The target is 8-oxo-dGTP diphosphatase from Cytophagia.

Target sequence: MAIPPESSKKIVVVPCAIFEKDGCVFSAQRKEGMSLALKWEFPGGKVDEGETEIEALHREIMEELSVEIEIGVRLEPAYKEDPNRIICLVPYVCRMLTSPIVLTEHQQYKWVRLEEVHKLDWAEADLEVIETFLHYLDVSKLRRHKTKLKC

Starting minibinder sequence: QEEEEDYSDEIIRAYSLLKRLAKEKGLSEEMSEVVEEIFEDEENELTQAMYLLELLRAIERNPSPEGLREFLERFREKRAIEEEMERAEREEQQ

Modelled complex:
């Protein structure tokens, strides 16, 4: 029986935003000198005490990218176990409502074509988020078979 | 955007594809066990559809009983963590 992590490790909830536009996804590169330096990730951050996941995501994206967003569907979390904690990365499909993007905590950003998404050096947990998002898109393809006549 | 759109048709289609592949690979019994647990433990229809497609891809990549057991083990691990998150949140509110 796997022992639930709660007996020895704290769970840290980290919502993140997936922005898709014209077959590309948004990714931001972590700065040198940070943990996971120079790895690419979906932007987001930890939920503070007293916040919901959605409130935290709005706050983190404004802090990191300087944009307002519309938050849509919540996707299945990705879990990464560290020695002292479990990181629960919770993806939300989002849309940017304002521009321009102004980075405050990342080195650079990129809109990456989905067919080339695995060419970036993603942080480990974010790789699972990518797979989850791709499966979400596959579900959407199943739906479109019925609505294709209108498009 | 619309929260009430159901995914019943997507679930039916995904399950049909999965049954056909599992039969072709001789894994129908193993696949059925995994699918039953997904439907028992996950109530969100979008998430159910996503897990069915993940299972389909898992069988395509590794058509073996071991591959299905590994998939189920990972599914169970995710569920256990989520349940602990819910318990911890309730305890914090008390």

All structures and binding changes here are computational predictions rather than measurements.

## Trial 1: E5Y and E10D

Problem: The binder's Glu5, in a loop, and Glu10, in helix 1, both form salt bridges with target Arg143. Glu10 also rests against target Val139 and Leu142. Do E5Y and E10D together raise predicted affinity?

Solution: No, predicted affinity falls sharply, and the starting design remains the running best. The variant has no reliable pose, but removing one acid and shortening the other may weaken the hold on Arg143. Their separate effects are unknown.

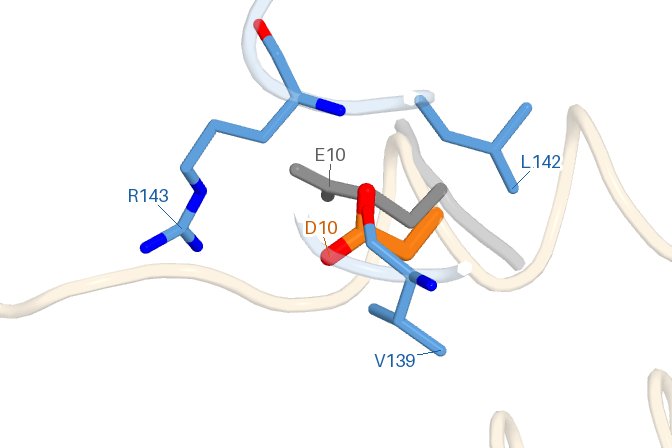
E10D overlaid on the earlier pose, with the old side chain gray, the new one orange, and target Val139, Leu142 and Arg143 blue. Here and below, any dashes link polar atoms that lie close in one sampled model; the discussion ignores those that don't recur across predictions.

## Trial 2: D9M

Problem: Binder Asp9, in helix 1, makes no consistent contact with the target. Is predicted binding preserved, improved, or reduced following D9M?

Solution: Reduced in the model, so Asp9 stays. The variant cannot be placed confidently, and the contacts do not explain the loss.

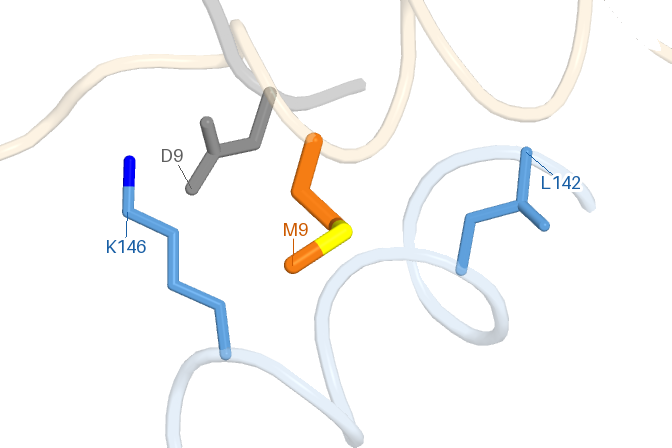
D9M with target Leu142 and Lys146.

## Trial 3: D6M

Problem: The binder's loop residue Asp6 makes a backbone hydrogen bond to target Arg143. Evaluate D6M: better binder, worse binder, or equivalent?

Solution: A far worse predicted binder, with an uncertain pose, so the mutation is dropped. Methionine offers the same backbone atoms, which suggests that the aspartate side chain helps shape the loop or attract Arg143.

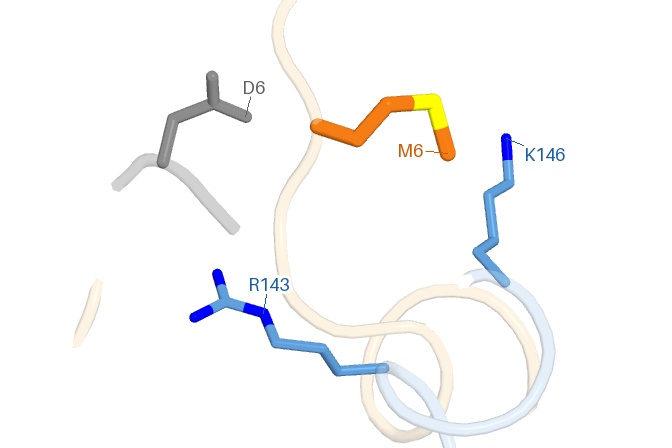
D6M overlaid on the earlier pose, with target Arg143 and Lys146.

## Trial 4: L53Y and I81F

Problem: Binder Leu53, in helix 3, lies against target Asp138, Val139 and Leu142. Binder Ile81, in helix 4, touches target Pro5 and Tyr79. Are L53Y and I81F a gain-of-affinity pair?

Solution: No, they greatly reduce predicted affinity, and neither is kept. No dependable pose emerges. One or both aromatic rings may be too bulky for their sites.

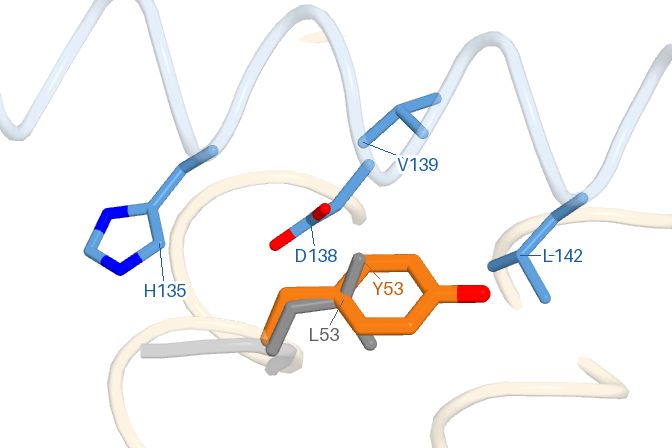
L53Y overlaid on the earlier pose, with target His135, Asp138, Val139 and Leu142.

## Trial 5: E54R

Problem: Binder Glu54, in helix 3, leans on target His135. Does E54R preserve, improve, or reduce binding?

Solution: Predicted binding improves, and E54R enters the running best. Arg54 keeps the His135 contact and adds a salt bridge to target Glu76 and a hydrogen bond to target Thr132. Binder Lys78 also pairs with Glu76. A long, positive hydrogen-bond donor probably suits this acidic neighborhood better than another acid.

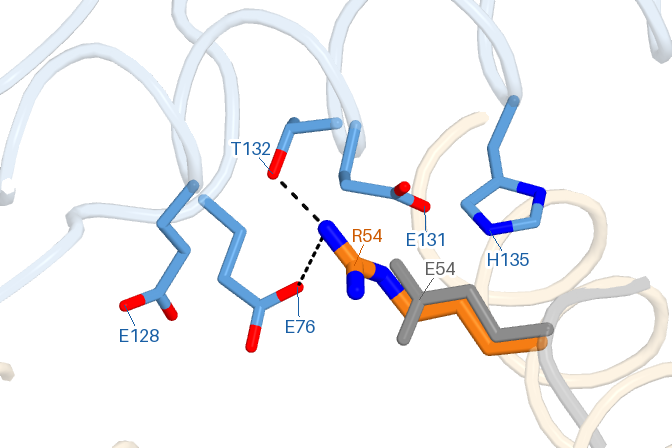
E54R with target Glu76, Glu128, Glu131, Thr132 and His135.

## Trial 6: E84R

Problem: Binder Glu84, in helix 4, touches Ile11 on a target strand. Does E84R make a better, worse, or equivalent binder?

Solution: A better predicted binder, so E84R is carried forward. Arg84 still touches Ile11, reaches target Ser7 and hydrogen-bonds to the backbone of target Lys9. Elsewhere, binder Asp9 gains a salt bridge with target Lys146. The benefit could come from the new contacts or from removing the negative charge.

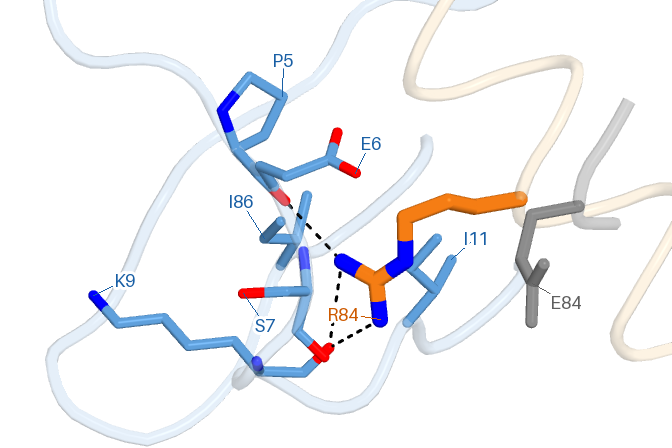
E84R with target Glu6, Ser7, Lys9 and Ile11.

## Trial 7: R57T and E82N

Problem: Binder Arg57, in helix 3, touches target His135 and forms a salt bridge with target Asp138. Binder Glu82, in helix 4, meets target Pro77. Do R57T and E82N bring a gain in affinity?

Solution: Yes, predicted affinity improves, and both are kept. Thr57 hydrogen-bonds to His135 and Asn82 to target Tyr79, although the Asp138 bridge goes, as do those from binder Arg54 and Lys78 to target Glu76. Short, neutral polar groups may fit better, and Asn82 removes an acid near Glu76, but neither mutation can be credited alone.

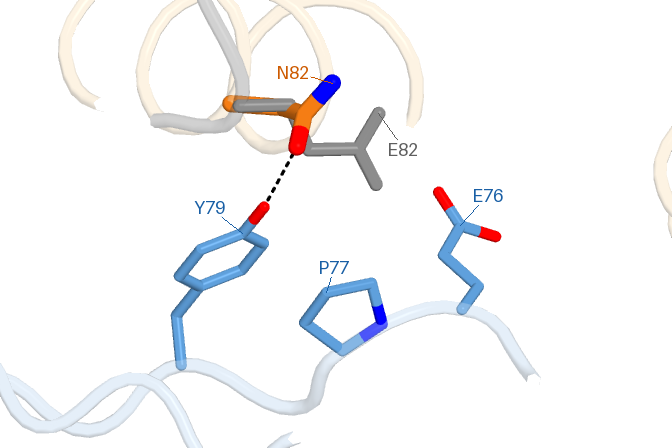
E82N with target Glu76, Pro77 and Tyr79.

## Trial 8: M85F

Problem: Binder Met85, in helix 4, sits on the target's strand residues Ile11, Val13 and Cys88. Is binding preserved, improved, or reduced following M85F?

Solution: Predicted binding is roughly preserved, and the running best keeps Met85. Phenylalanine touches the same residues, while binder Lys78 gains a salt bridge to target Glu76 and a hydrogen bond to the backbone of target Pro77. The hydrophobic patch seems to accept either side chain.

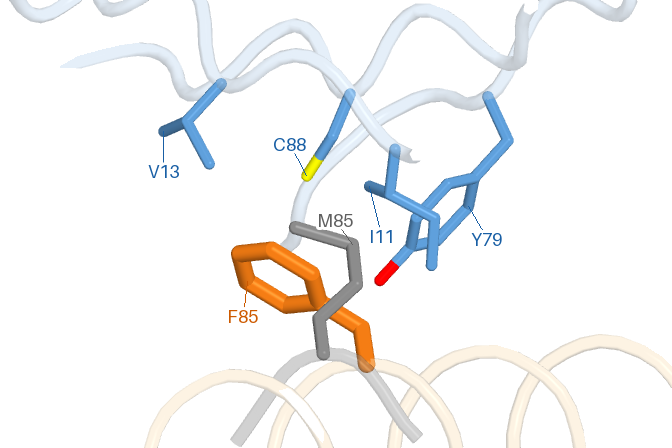
M85F with target Ile11, Val13, Tyr79 and Cys88.

## Trial 9: E10R

Problem: Binder Glu10 contacts target Val139 and Leu142 and pairs with target Arg143. Evaluate E10R: better, worse, or equivalent?

Solution: A worse binder by prediction, so Glu10 stays. Arg10 touches target Val139, Ser140 and Leu142 but loses Arg143, as do binder Asp6 and Tyr7. Binder Arg13 also loses its hydrogen bond to the Leu142 backbone. Repulsion from Arg143 probably unsettles this whole cluster.

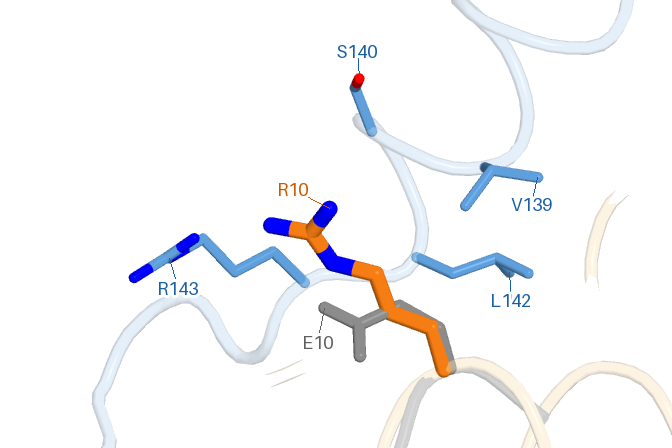
E10R with target Val139, Ser140, Leu142 and Arg143.

## Trial 10: R84Q

Problem: Binder Arg84 now hydrogen-bonds to the target backbone at Ser7 and Lys9 and touches Ile11. Is R84Q a gain-of-affinity mutation?

Solution: No, predicted affinity is about unchanged, and Arg84 remains. Gln84 keeps only the Ile11 contact. The backbone bonds therefore seem dispensable, and the gain in trial 6 may owe more to removing glutamate.

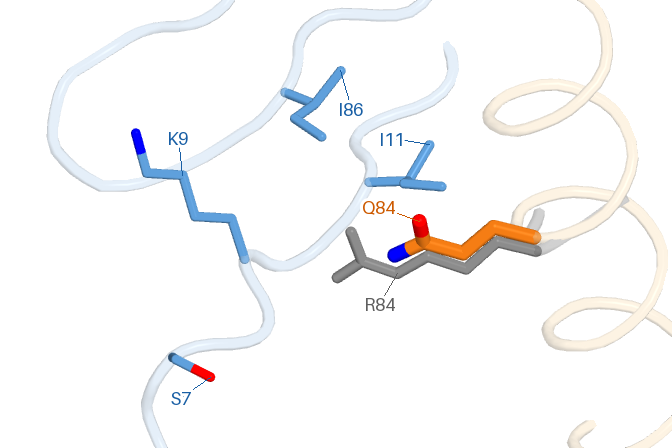
R84Q with target Ser7, Lys9, Ile11 and Ile86.

## Trial 11: Y51W and M85L

Problem: Binder Tyr51, in helix 3, lies against target Glu76 and hydrogen-bonds to it. Binder Met85 covers target Ile11, Val13 and Cys88. Do Y51W and M85L preserve, improve, or reduce binding?

Solution: Modelled binding is about preserved, and neither is adopted. Trp51 maintains both interactions with Glu76, and Leu85 trades Val13 for target Pro77. Binder Arg54 gains salt bridges to target Glu76 and Glu131. Each mutation plausibly retains the chemistry that matters, though opposing effects could also cancel.

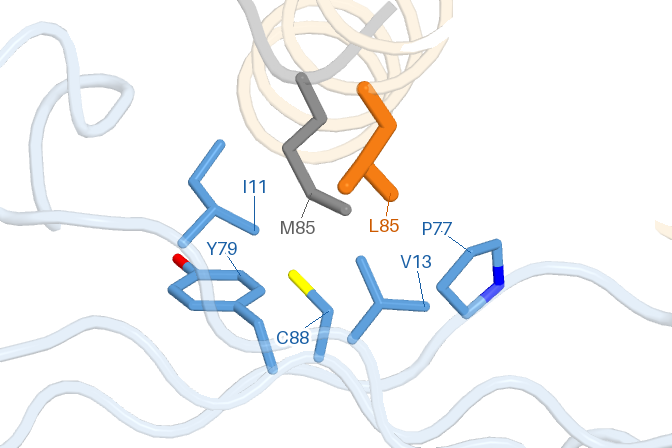
M85L with target Ile11, Val13, Pro77, Tyr79 and Cys88.

## Trial 12: M50I and M85F

Problem: Binder Met50, in helix 3, nestles against target Leu75, Thr132 and Tyr136, while binder Met85 still meets target Ile11, Val13 and Cys88. Evaluate M50I with M85F: better binder, worse binder, or equivalent?

Solution: A better predicted binder, and both join the running best. Ile50 exchanges Leu75 for target His135, and Phe85 adds target Tyr79. Binder Lys78 gains the contacts seen in trial 8, while binder Arg84 loses target Lys9 and Ile11.

Because M85F alone changes little, M50I probably supplies the gain, by itself or in cooperation with Phe85. Its compact, branched side chain may fit the target helix more closely.

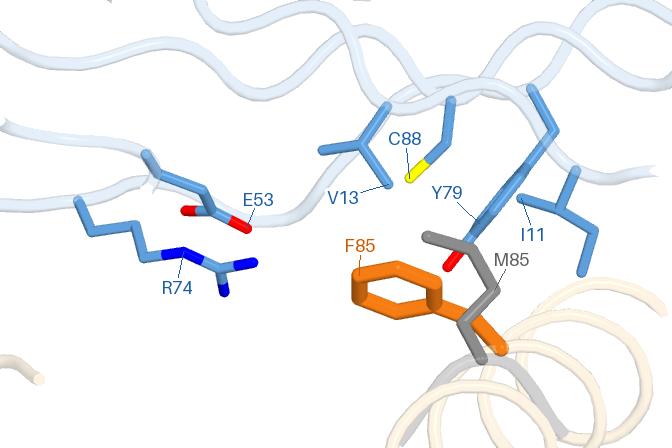
M85F with target Ile11, Val13, Tyr79 and Cys88.

## Trial 13: E10L and R54T

Problem: Binder Glu10 pairs with target Arg143 and touches Val139 and Leu142. Binder Arg54 now forms a salt bridge with target Glu128, alongside its Thr132 and His135 contacts. Do E10L and R54T increase affinity?

Solution: No, computed affinity drops steeply, and both are discarded. Leu10 retains only Val139, and Thr54 merely grazes His135. Binder Arg79 and Asn82 also lose their bonds to target Glu76. Weakening both polar anchors is a likely cause, though their shares cannot be separated.

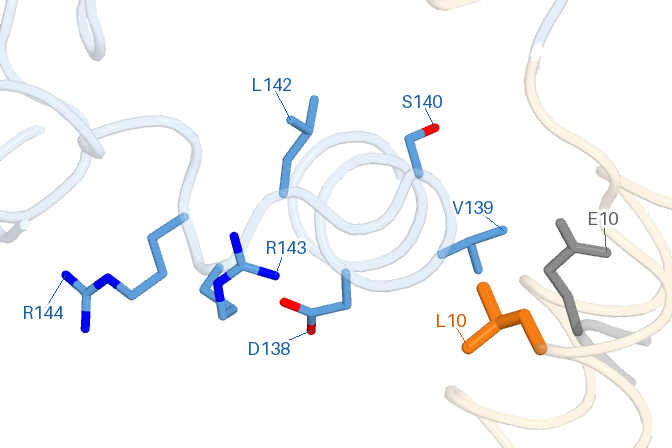
E10L with target Val139, Leu142 and Arg143.

## Trial 14: R54I

Problem: Binder Arg54 still engages target Glu128, Thr132 and His135. Is binding preserved, improved, or reduced following R54I alone?

Solution: Predicted binding is greatly reduced, so Arg54 stays. The pose is too uncertain to assign contacts. Short, nonpolar isoleucine can form neither the salt bridge nor the hydrogen bond, which may explain the loss.

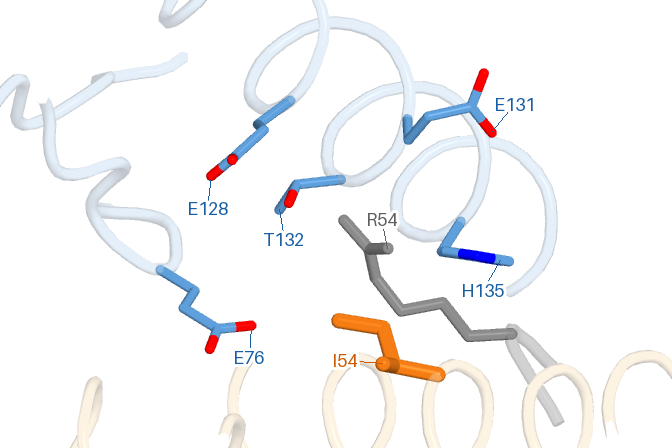
R54I with target Glu76, Glu128, Glu131, Thr132 and His135.

## Trial 15: I81L

Problem: Binder Ile81 rests on Tyr79 in a target strand. Evaluate I81L: better, worse, or equivalent?

Solution: A better binder in the model, and I81L is kept. Leu81 also touches Tyr79. Binder Arg84 regains target Lys9 and Ile11, while binder Arg54 loses its bridge to target Glu128. Leucine's different branching may seat helix 4 better, but the contacts give no clear explanation.

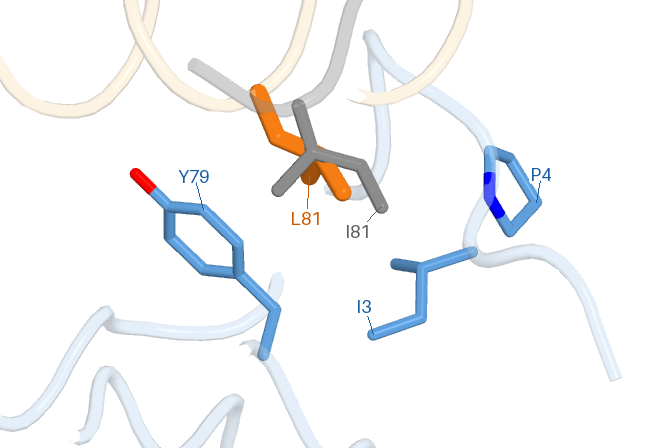
I81L with target Ile3, Pro4 and Tyr79.

## What the predictions favor

The overall best design carries M50I, E54R, R57T, I81L, E82N, E84R and M85F. It is predicted to bind far better than the start, with a confidently modelled interface.

Final sequence: QEEEEDYSDEIIRAYSLLKRLAKEKGLSEEMSEVVEEIFEDEENELTQAIYLLRLLTAIERNPSPEGLREFLERFREKRALNERFERAEREEQQ

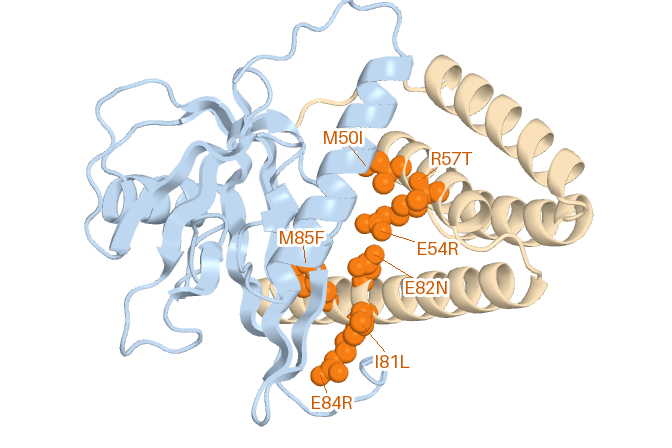
The final complex, with the target pale blue, the binder pale orange, and side chains that differ from the start as orange spheres.

Around target Arg143, the predictions favor keeping the binder's acidic Glu5, Asp6 and Glu10, although Glu5 is never tested alone. Along the target helix from Thr132 to Leu142, they favor aliphatic binder residues at 50 and 53, and arginine at 54. That arginine's Thr132 hydrogen bond and His135 contact persist while its salt bridges come and go. Small polar residues at binder positions 57 and 82 are favored as a pair.

On the target's strands, the predictions favor binder Leu81 against Tyr79 and a hydrophobic residue at 85 over Ile11, Val13 and Cys88. Binder position 84 accepts arginine or glutamine, and position 51 appears to accept either tyrosine or tryptophan facing target Glu76.

The changes to avoid in the binder, by these predictions, are a positive charge at 10, methionine at 6 or 9, isoleucine at 54, glutamate at 54 or 84, and aromatic rings at 53 and 81 together.